Mutating a minibinder against a Prevotella amidohydrolase

The target is an amidohydrolase from Prevotella, or possibly one domain of it: MTNDSKMPIRRIGANIIETPEGIIEQGIVVIEDGIVLDTYPFTDEEPMTEWTIGMITIRLDDNGKPRAYKDDKLLT

The starting binder has 89 residues: QRYRVRIFRADEDEVYIGLPGFGWIVIPPEDLGIEEVEEEEAELDEEEYEELRRAARAYMRAGLNPRRFRRARRRLRRLLRRVLRRARQ

Predicted complex (target, then binder):
């Protein structure tokens, strides 16, 4: 998608990512326009990543789309 | 061979440290003892930058192990204070 609906992608690293399916230690959350596109563990540095300390929690919103939160703040 | 490192305070809880080719470290200012920083920029040579990049890597890899985290944070704090001292000359 290369039109106006494409949003910049954020890559956020955290010590713990809590998902509805379980916990990922040392994980990356990939976010586009406030929606989680992917989560996976990291083993090494990755470029263009925001590295943070703590836990990111992923919850489904009212429309069933995954959203990411840190300290109860929506990550967009 | 020069690397521009940016340090800026996004709000009372978060400082962003931008490392070219690596990304950003996002950390509470009190964890690094840099609460007085609003926005600073420094240019580092390759050796200085690689030292800082290694510290950043140790920080991201520390996980929730308290001893490893404290060691990584202490090293990163020391290096960032040196960078800030240089930026303020």
């Amino acid at each position: 998608m290369t039109n106006d609906s494409k949003m910049p992608i954020r890559r956020i690293g955290a010590n713990i990512i809590e998902t509805p399916e379980g916990i990922i230690e040392q994980g990356i959350v990939v976010i586009e326009d406030g929606i989680v596109l992917d989560t996976y563990p990291f083993t090494d540095e990755e470029p263009m990543t925001e590295w943070t300390i703590g836990m990111i929690t992923i919850r489904l919103d009212d429309n069933g789309k995954p959203r990411a939160y840190k300290d109860d703040k929506l990550l967009t | 061979q020069r690397y521009r490192v940016r340090i800026f305070r996004a709000d009372e809880d978060e400082v962003y440290i931008g490392l070219p080719g690596f990304g950003w470290i996002v950390i509470p200012p009190e964890d690094l003892g840099i609460e007085e920083v609003e926005e600073e920029e420094a240019e580092l040579d390759e050796e200085e930058y690689e030292e800082l990049r290694r510290a950043a890597r140790a920080y991201m890899r520390a996980g929730l192990n308290p001893r490893r985290f404290r060691r990584a944070r202490r090293r990163l704090r020391r290096l960032l204070r040196r960078v800030l001292r240089r930026a303020r000359q």

The site centres on a target strand running through Thr49, Glu50 and Trp51. The binder's third strand pairs with it through backbone hydrogen bonds from Trp24 and Val26, while the binder's first helix reaches the surrounding loops. All structures and outcomes here are model predictions, and none has been tested by experiment. Each design is made from and compared with the reference, meaning the best design so far, beginning with the starting binder.

1. Problem: What does changing valine 26 to threonine do in the binder's third strand? Solution: The modelled interface deteriorates sharply. Val26 hydrogen-bonds to the backbone of target Trp51 and rests against target Thr52, but with threonine the model cannot place the binder reliably. The two side chains have similar shapes, so the polar hydroxyl is the likely cause.

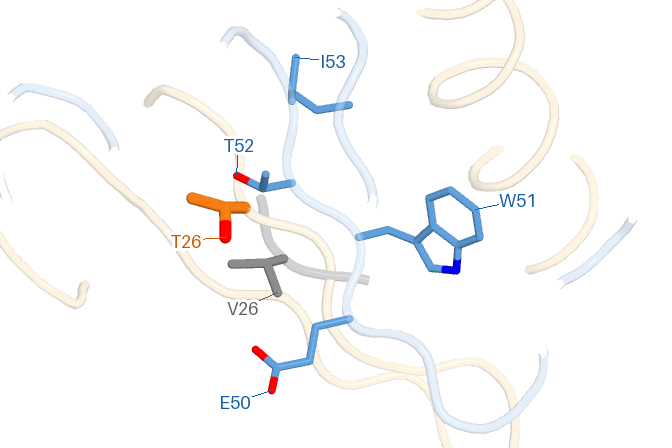
Valine 26 to threonine, with the old side chain in gray, the new one in orange, and target Glu50, Trp51, Thr52 and Ile53 in blue. Dashes in these pictures mark polar contacts in a single prediction; some don't hold up in repeat predictions, and the text doesn't count them.

2. Problem: How does the binder respond to phenylalanine 22 to proline with methionine 60 to alanine? Solution: It is far less likely to bind, by the model. Phe22 in the third strand and Met60 in the first helix both lie against target Glu45 and Trp51, and the variant has no dependable docking position. Lost hydrophobic cover could explain this, though neither mutation can be singled out.

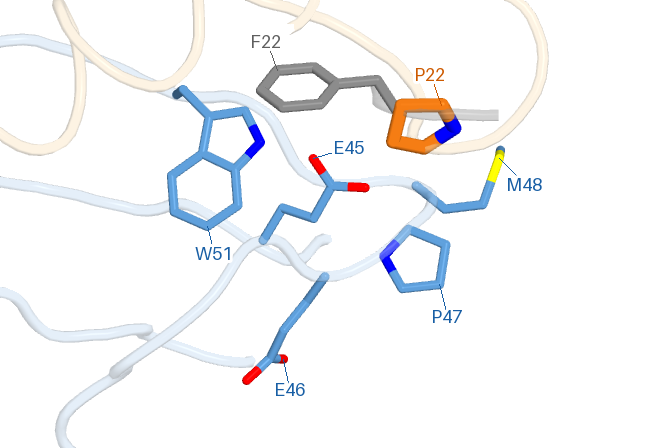
Phenylalanine 22 to proline, laid onto the reference's pose, beside target Glu45, Glu46, Pro47, Met48 and Trp51.

3. Problem: What follows from alanine 10 to lysine together with arginine 68 to alanine? Solution: The pair is expected to enhance affinity, and both mutations enter the reference. Position 10 is in the binder's first strand and position 68 in its second helix. Neither keeps a consistent contact with the target before or after, so their contacts do not explain the gain.

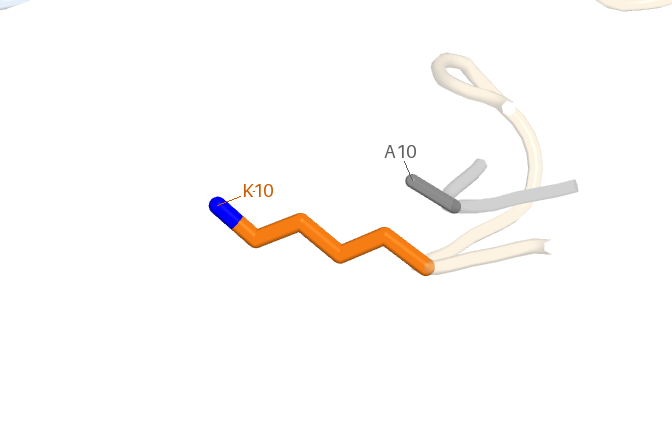
Alanine 10 to lysine, with no target residue near enough to draw.

4. Problem: What is the effect of tryptophan 24 to phenylalanine in the binder's pairing strand? Solution: This design underperforms in silico. The backbone hydrogen bonds to target Thr49 and Trp51 survive, but contact with target Met48 disappears. The smaller ring probably cannot reach that hydrophobic side chain.

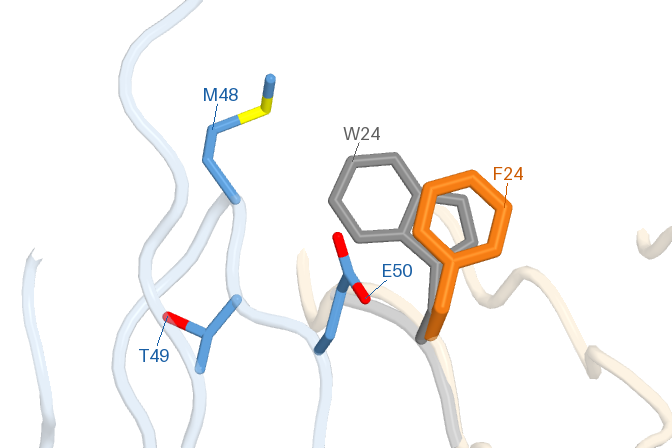
Tryptophan 24 to phenylalanine beside target Met48, Thr49 and Glu50.

5. Problem: What about glycine 18 to alanine combined with tryptophan 24 to tyrosine? Solution: The combination is predicted to diminish binding. Position 18, in the binder's second strand, has no stable target contact either way. Tyr24 keeps the backbone bonds and meets target Glu50 in place of Met48, while binder Ile25 gains contact with target Trp51. These additions apparently fail to offset the cost of the pair.

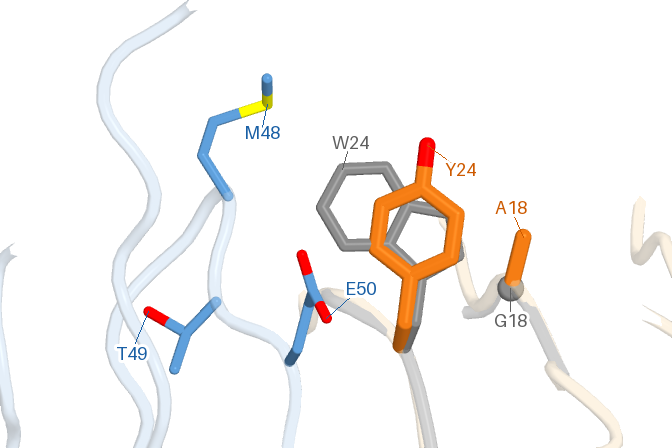
Tryptophan 24 to tyrosine and glycine 18 to alanine, with target Met48, Thr49 and Glu50.

6. Problem: How do valine 26 to alanine and glycine 63 to glutamine fare together? Solution: They are expected to reduce affinity greatly. In the reference, Val26 touches target Glu50 and pairs with Trp51, while the binder's loop residue Gly63 grazes target Asn15 and Ile53. The variant yields no trustworthy complex. Alanine may leave a gap, or glutamine may crowd the loop.

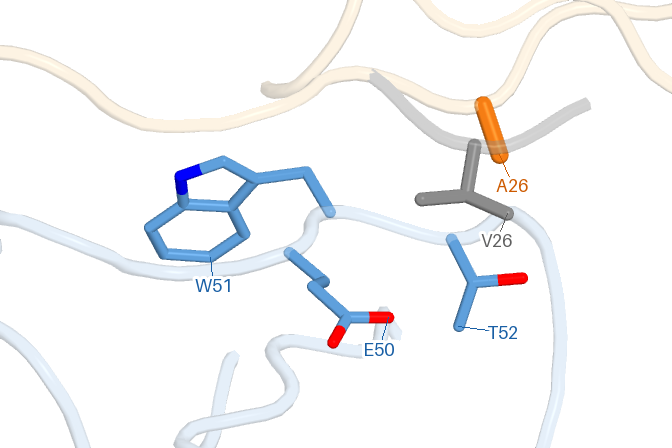
Valine 26 to alanine near target Glu50, Trp51 and Thr52.

7. Problem: What does tryptophan 24 to tyrosine do alone? Solution: The modelled interface deteriorates. Tyr24 still pairs with target Thr49 and Trp51 but, like phenylalanine, loses target Met48. Tyrosine thus carries a cost even with binder Gly18 intact, suggesting that tryptophan's broad double ring matters here.

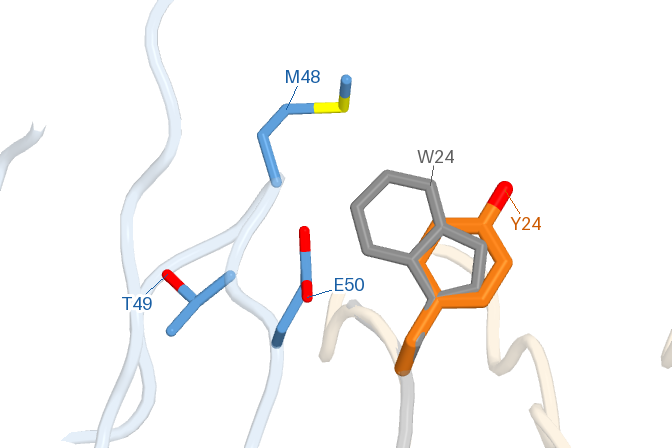
Tryptophan 24 to tyrosine beside target Met48, Thr49 and Glu50.

8. Problem: What happens with methionine 60 to arginine plus glycine 63 to alanine? Solution: By the model, binding becomes much less likely. The reference's Met60 nestles against target Phe42 and Trp51 and makes a backbone hydrogen bond to target Asn15, while Gly63 skims target Asn15 and Ile53. After mutation, the binder's placement is uncertain. A charge may suit this aromatic patch poorly, although the added methyl at 63 could also contribute.

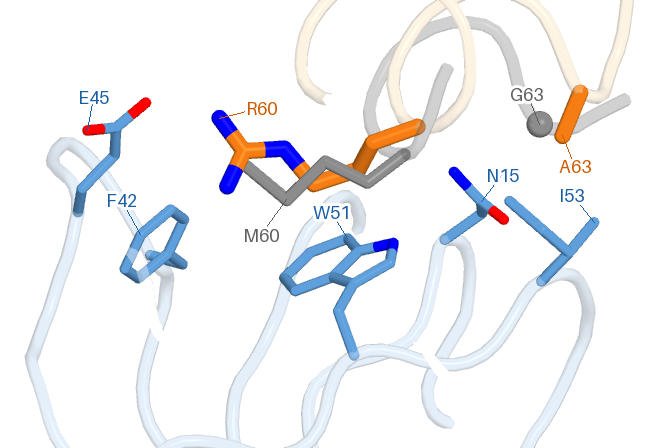
Methionine 60 to arginine and glycine 63 to alanine, with target Asn15, Phe42, Glu45, Trp51 and Ile53.

9. Problem: What comes of isoleucine 25 to proline in the binder's third strand? Solution: The mutation is expected to reduce affinity. Either residue only brushes target Trp51, but a salt bridge between binder Arg57 and target Glu45 is lost. Proline restricts the backbone and lacks an amide hydrogen, so it may distort the strand and shift contacts elsewhere.

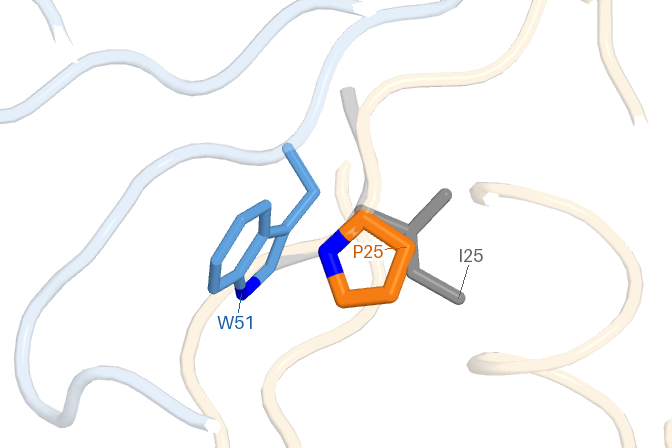
Isoleucine 25 to proline next to target Trp51.

10. Problem: How does proline 29 to leucine, in a binder loop, affect the complex? Solution: It is predicted to diminish binding. Neither residue engages the target consistently, yet binder Arg61 loses its backbone hydrogen bond to target Gln26. The effect seems indirect, perhaps arising from a looser loop.

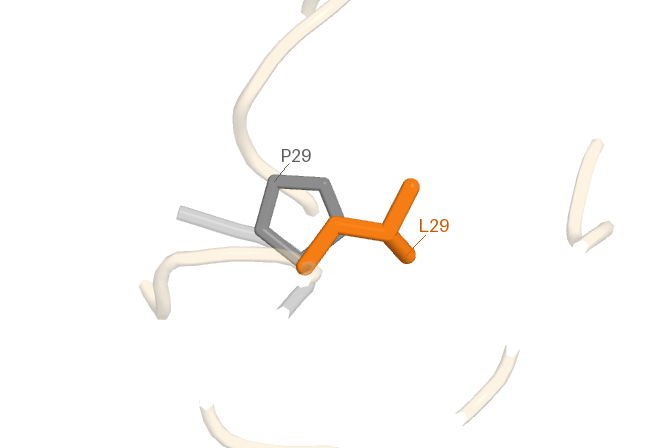
Proline 29 to leucine, with no target residue within drawing distance.

11. Problem: What does methionine 60 to isoleucine do in the binder's first helix? Solution: It is predicted to boost binding greatly, and this design becomes the reference. Ile60 retains the backbone hydrogen bond to target Asn15 and the contact with Trp51, but gives up target Phe42. The contacts alone do not explain the gain. Possibly a compact, less flexible hydrophobic side chain seats better against the tryptophan.

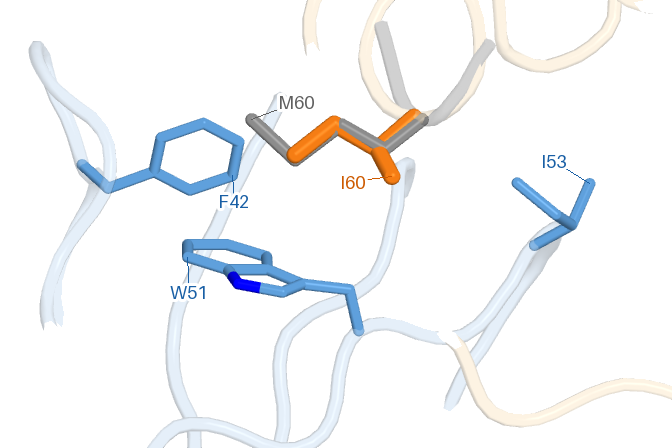
Methionine 60 to isoleucine among target Phe42, Trp51 and Ile53.

12. Problem: What about tyrosine 59 to leucine and arginine 61 to asparagine in the same helix? Solution: The modelled interface deteriorates. Tyr59 leans on target Ile53, which leucine hardly reaches. Arg61 hydrogen-bonds to target Gln26 and the backbone of Thr43, whereas asparagine keeps only a glancing contact with Gln26. Both replacements may be too short, but their effects cannot be separated.

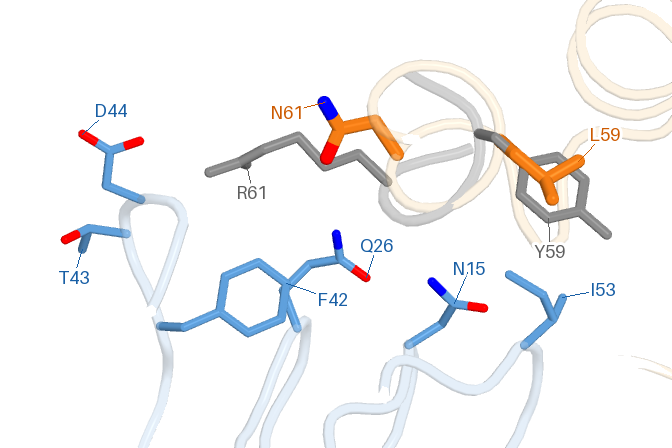
Arginine 61 to asparagine and tyrosine 59 to leucine, with target Asn15, Gln26, Phe42, Thr43, Asp44 and Ile53.

13. Problem: How does the binder take valine 26 to isoleucine? Solution: It underperforms the reference in silico. Ile26 preserves the contact with target Glu50 and the backbone bond to Trp51, but binder Trp24 no longer lies against Glu50. The extra carbon may crowd this neighbour on the same face of the strand.

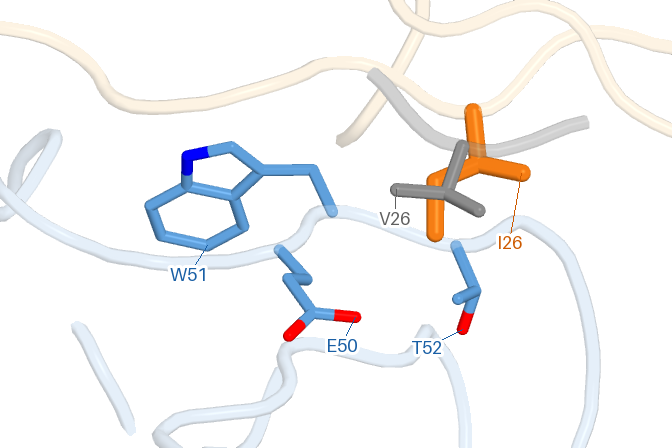
Valine 26 to isoleucine near target Glu50, Trp51 and Thr52.

14. Problem: What results from glycine 21 to tyrosine in a binder loop? Solution: Predicted binding is essentially unchanged, and the reference keeps glycine. Gly21 lightly brushes target Pro47, while tyrosine finds no lasting partner on the target, so its ring appears to add nothing to the interface.

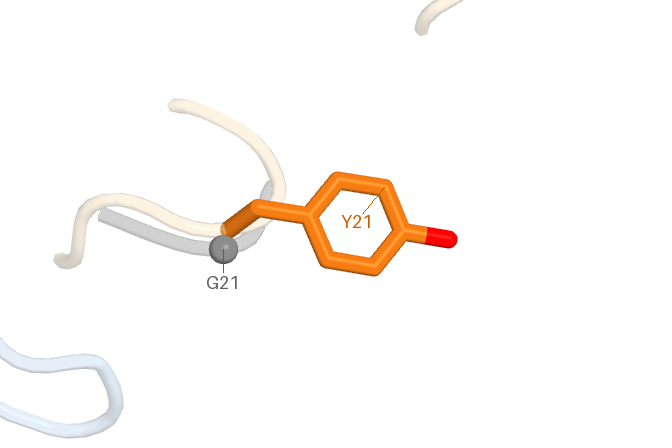
Glycine 21 to tyrosine, with no target residue close enough to show.

15. Problem: What happens when tryptophan 24 to tyrosine joins isoleucine 25 to proline? Solution: The design is less likely to bind, by the model. Tyr24 holds the backbone bonds but loses tryptophan's packing against target Met48, Thr49 and Glu50, and position 25 still only grazes target Trp51. Binder Val26 gains contacts with target Trp51 and Thr52, and binder Arg61 forms a salt bridge with target Glu45, but these apparently do not compensate.

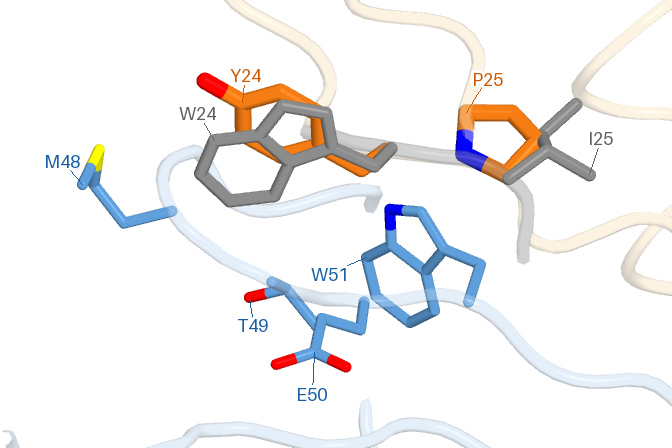
Tryptophan 24 to tyrosine and isoleucine 25 to proline, with target Met48, Thr49, Glu50 and Trp51.

16. Problem: What is the effect of aspartate 13 to glutamate with phenylalanine 22 to valine? Solution: The pair is expected to reduce affinity. Asp13, in a binder loop, forms a salt bridge with target Lys73, which glutamate scarcely contacts despite its identical charge. Val22 keeps the contact with target Glu45 and a backbone hydrogen bond to Trp51, but no longer presses against that tryptophan. Either loss could be responsible.

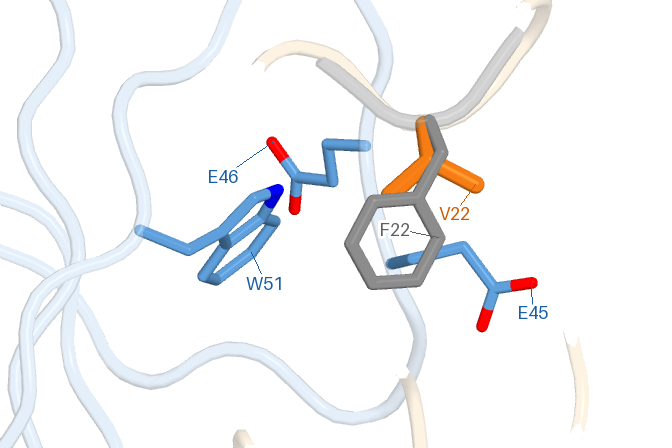
Phenylalanine 22 to valine beside target Glu45, Glu46 and Trp51.

The best overall is design 11, which far outperforms the starting binder in silico. It carries alanine 10 to lysine, methionine 60 to isoleucine and arginine 68 to alanine: QRYRVRIFRKDEDEVYIGLPGFGWIVIPPEDLGIEEVEEEEAELDEEEYEELRRAARAYIRAGLNPRAFRRARRRLRRLLRRVLRRARQ

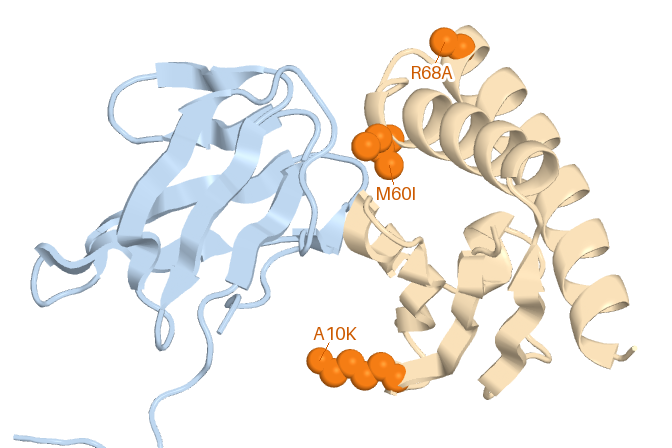
The final complex, with the target in pale blue, the binder in pale orange, and side chains that differ from the start as orange spheres.

The predictions favor a binder that pairs a strand with target Thr49 and Trp51 and covers that tryptophan with hydrophobic side chains. On the binder's strand, they prefer tryptophan to smaller aromatics at 24, and valine to polar threonine or larger isoleucine at 26. On its helix, isoleucine at 60 gives the largest predicted gain. Both Ile60 and the aromatic Phe22 lie against target Trp51, though Phe22 is only ever mutated alongside another residue.

Around this core, the favored design sets the rings of Tyr59 and Phe69 against target Ile53, and Leu64 against target Ile16. Polar links join binder Asp13 to target Lys73, Tyr16 to target Glu50, Arg57 to target Glu45, and Arg61 to target Gln26 and Thr43, although none of these binder residues is tested alone. The predictions argue against adding proline to the pairing strand or replacing Pro29 with leucine. With less certainty, because the mutations come in pairs, they also disfavor a tiny or charged residue at binder position 60, shorter side chains at 59 and 61, and added bulk at 63.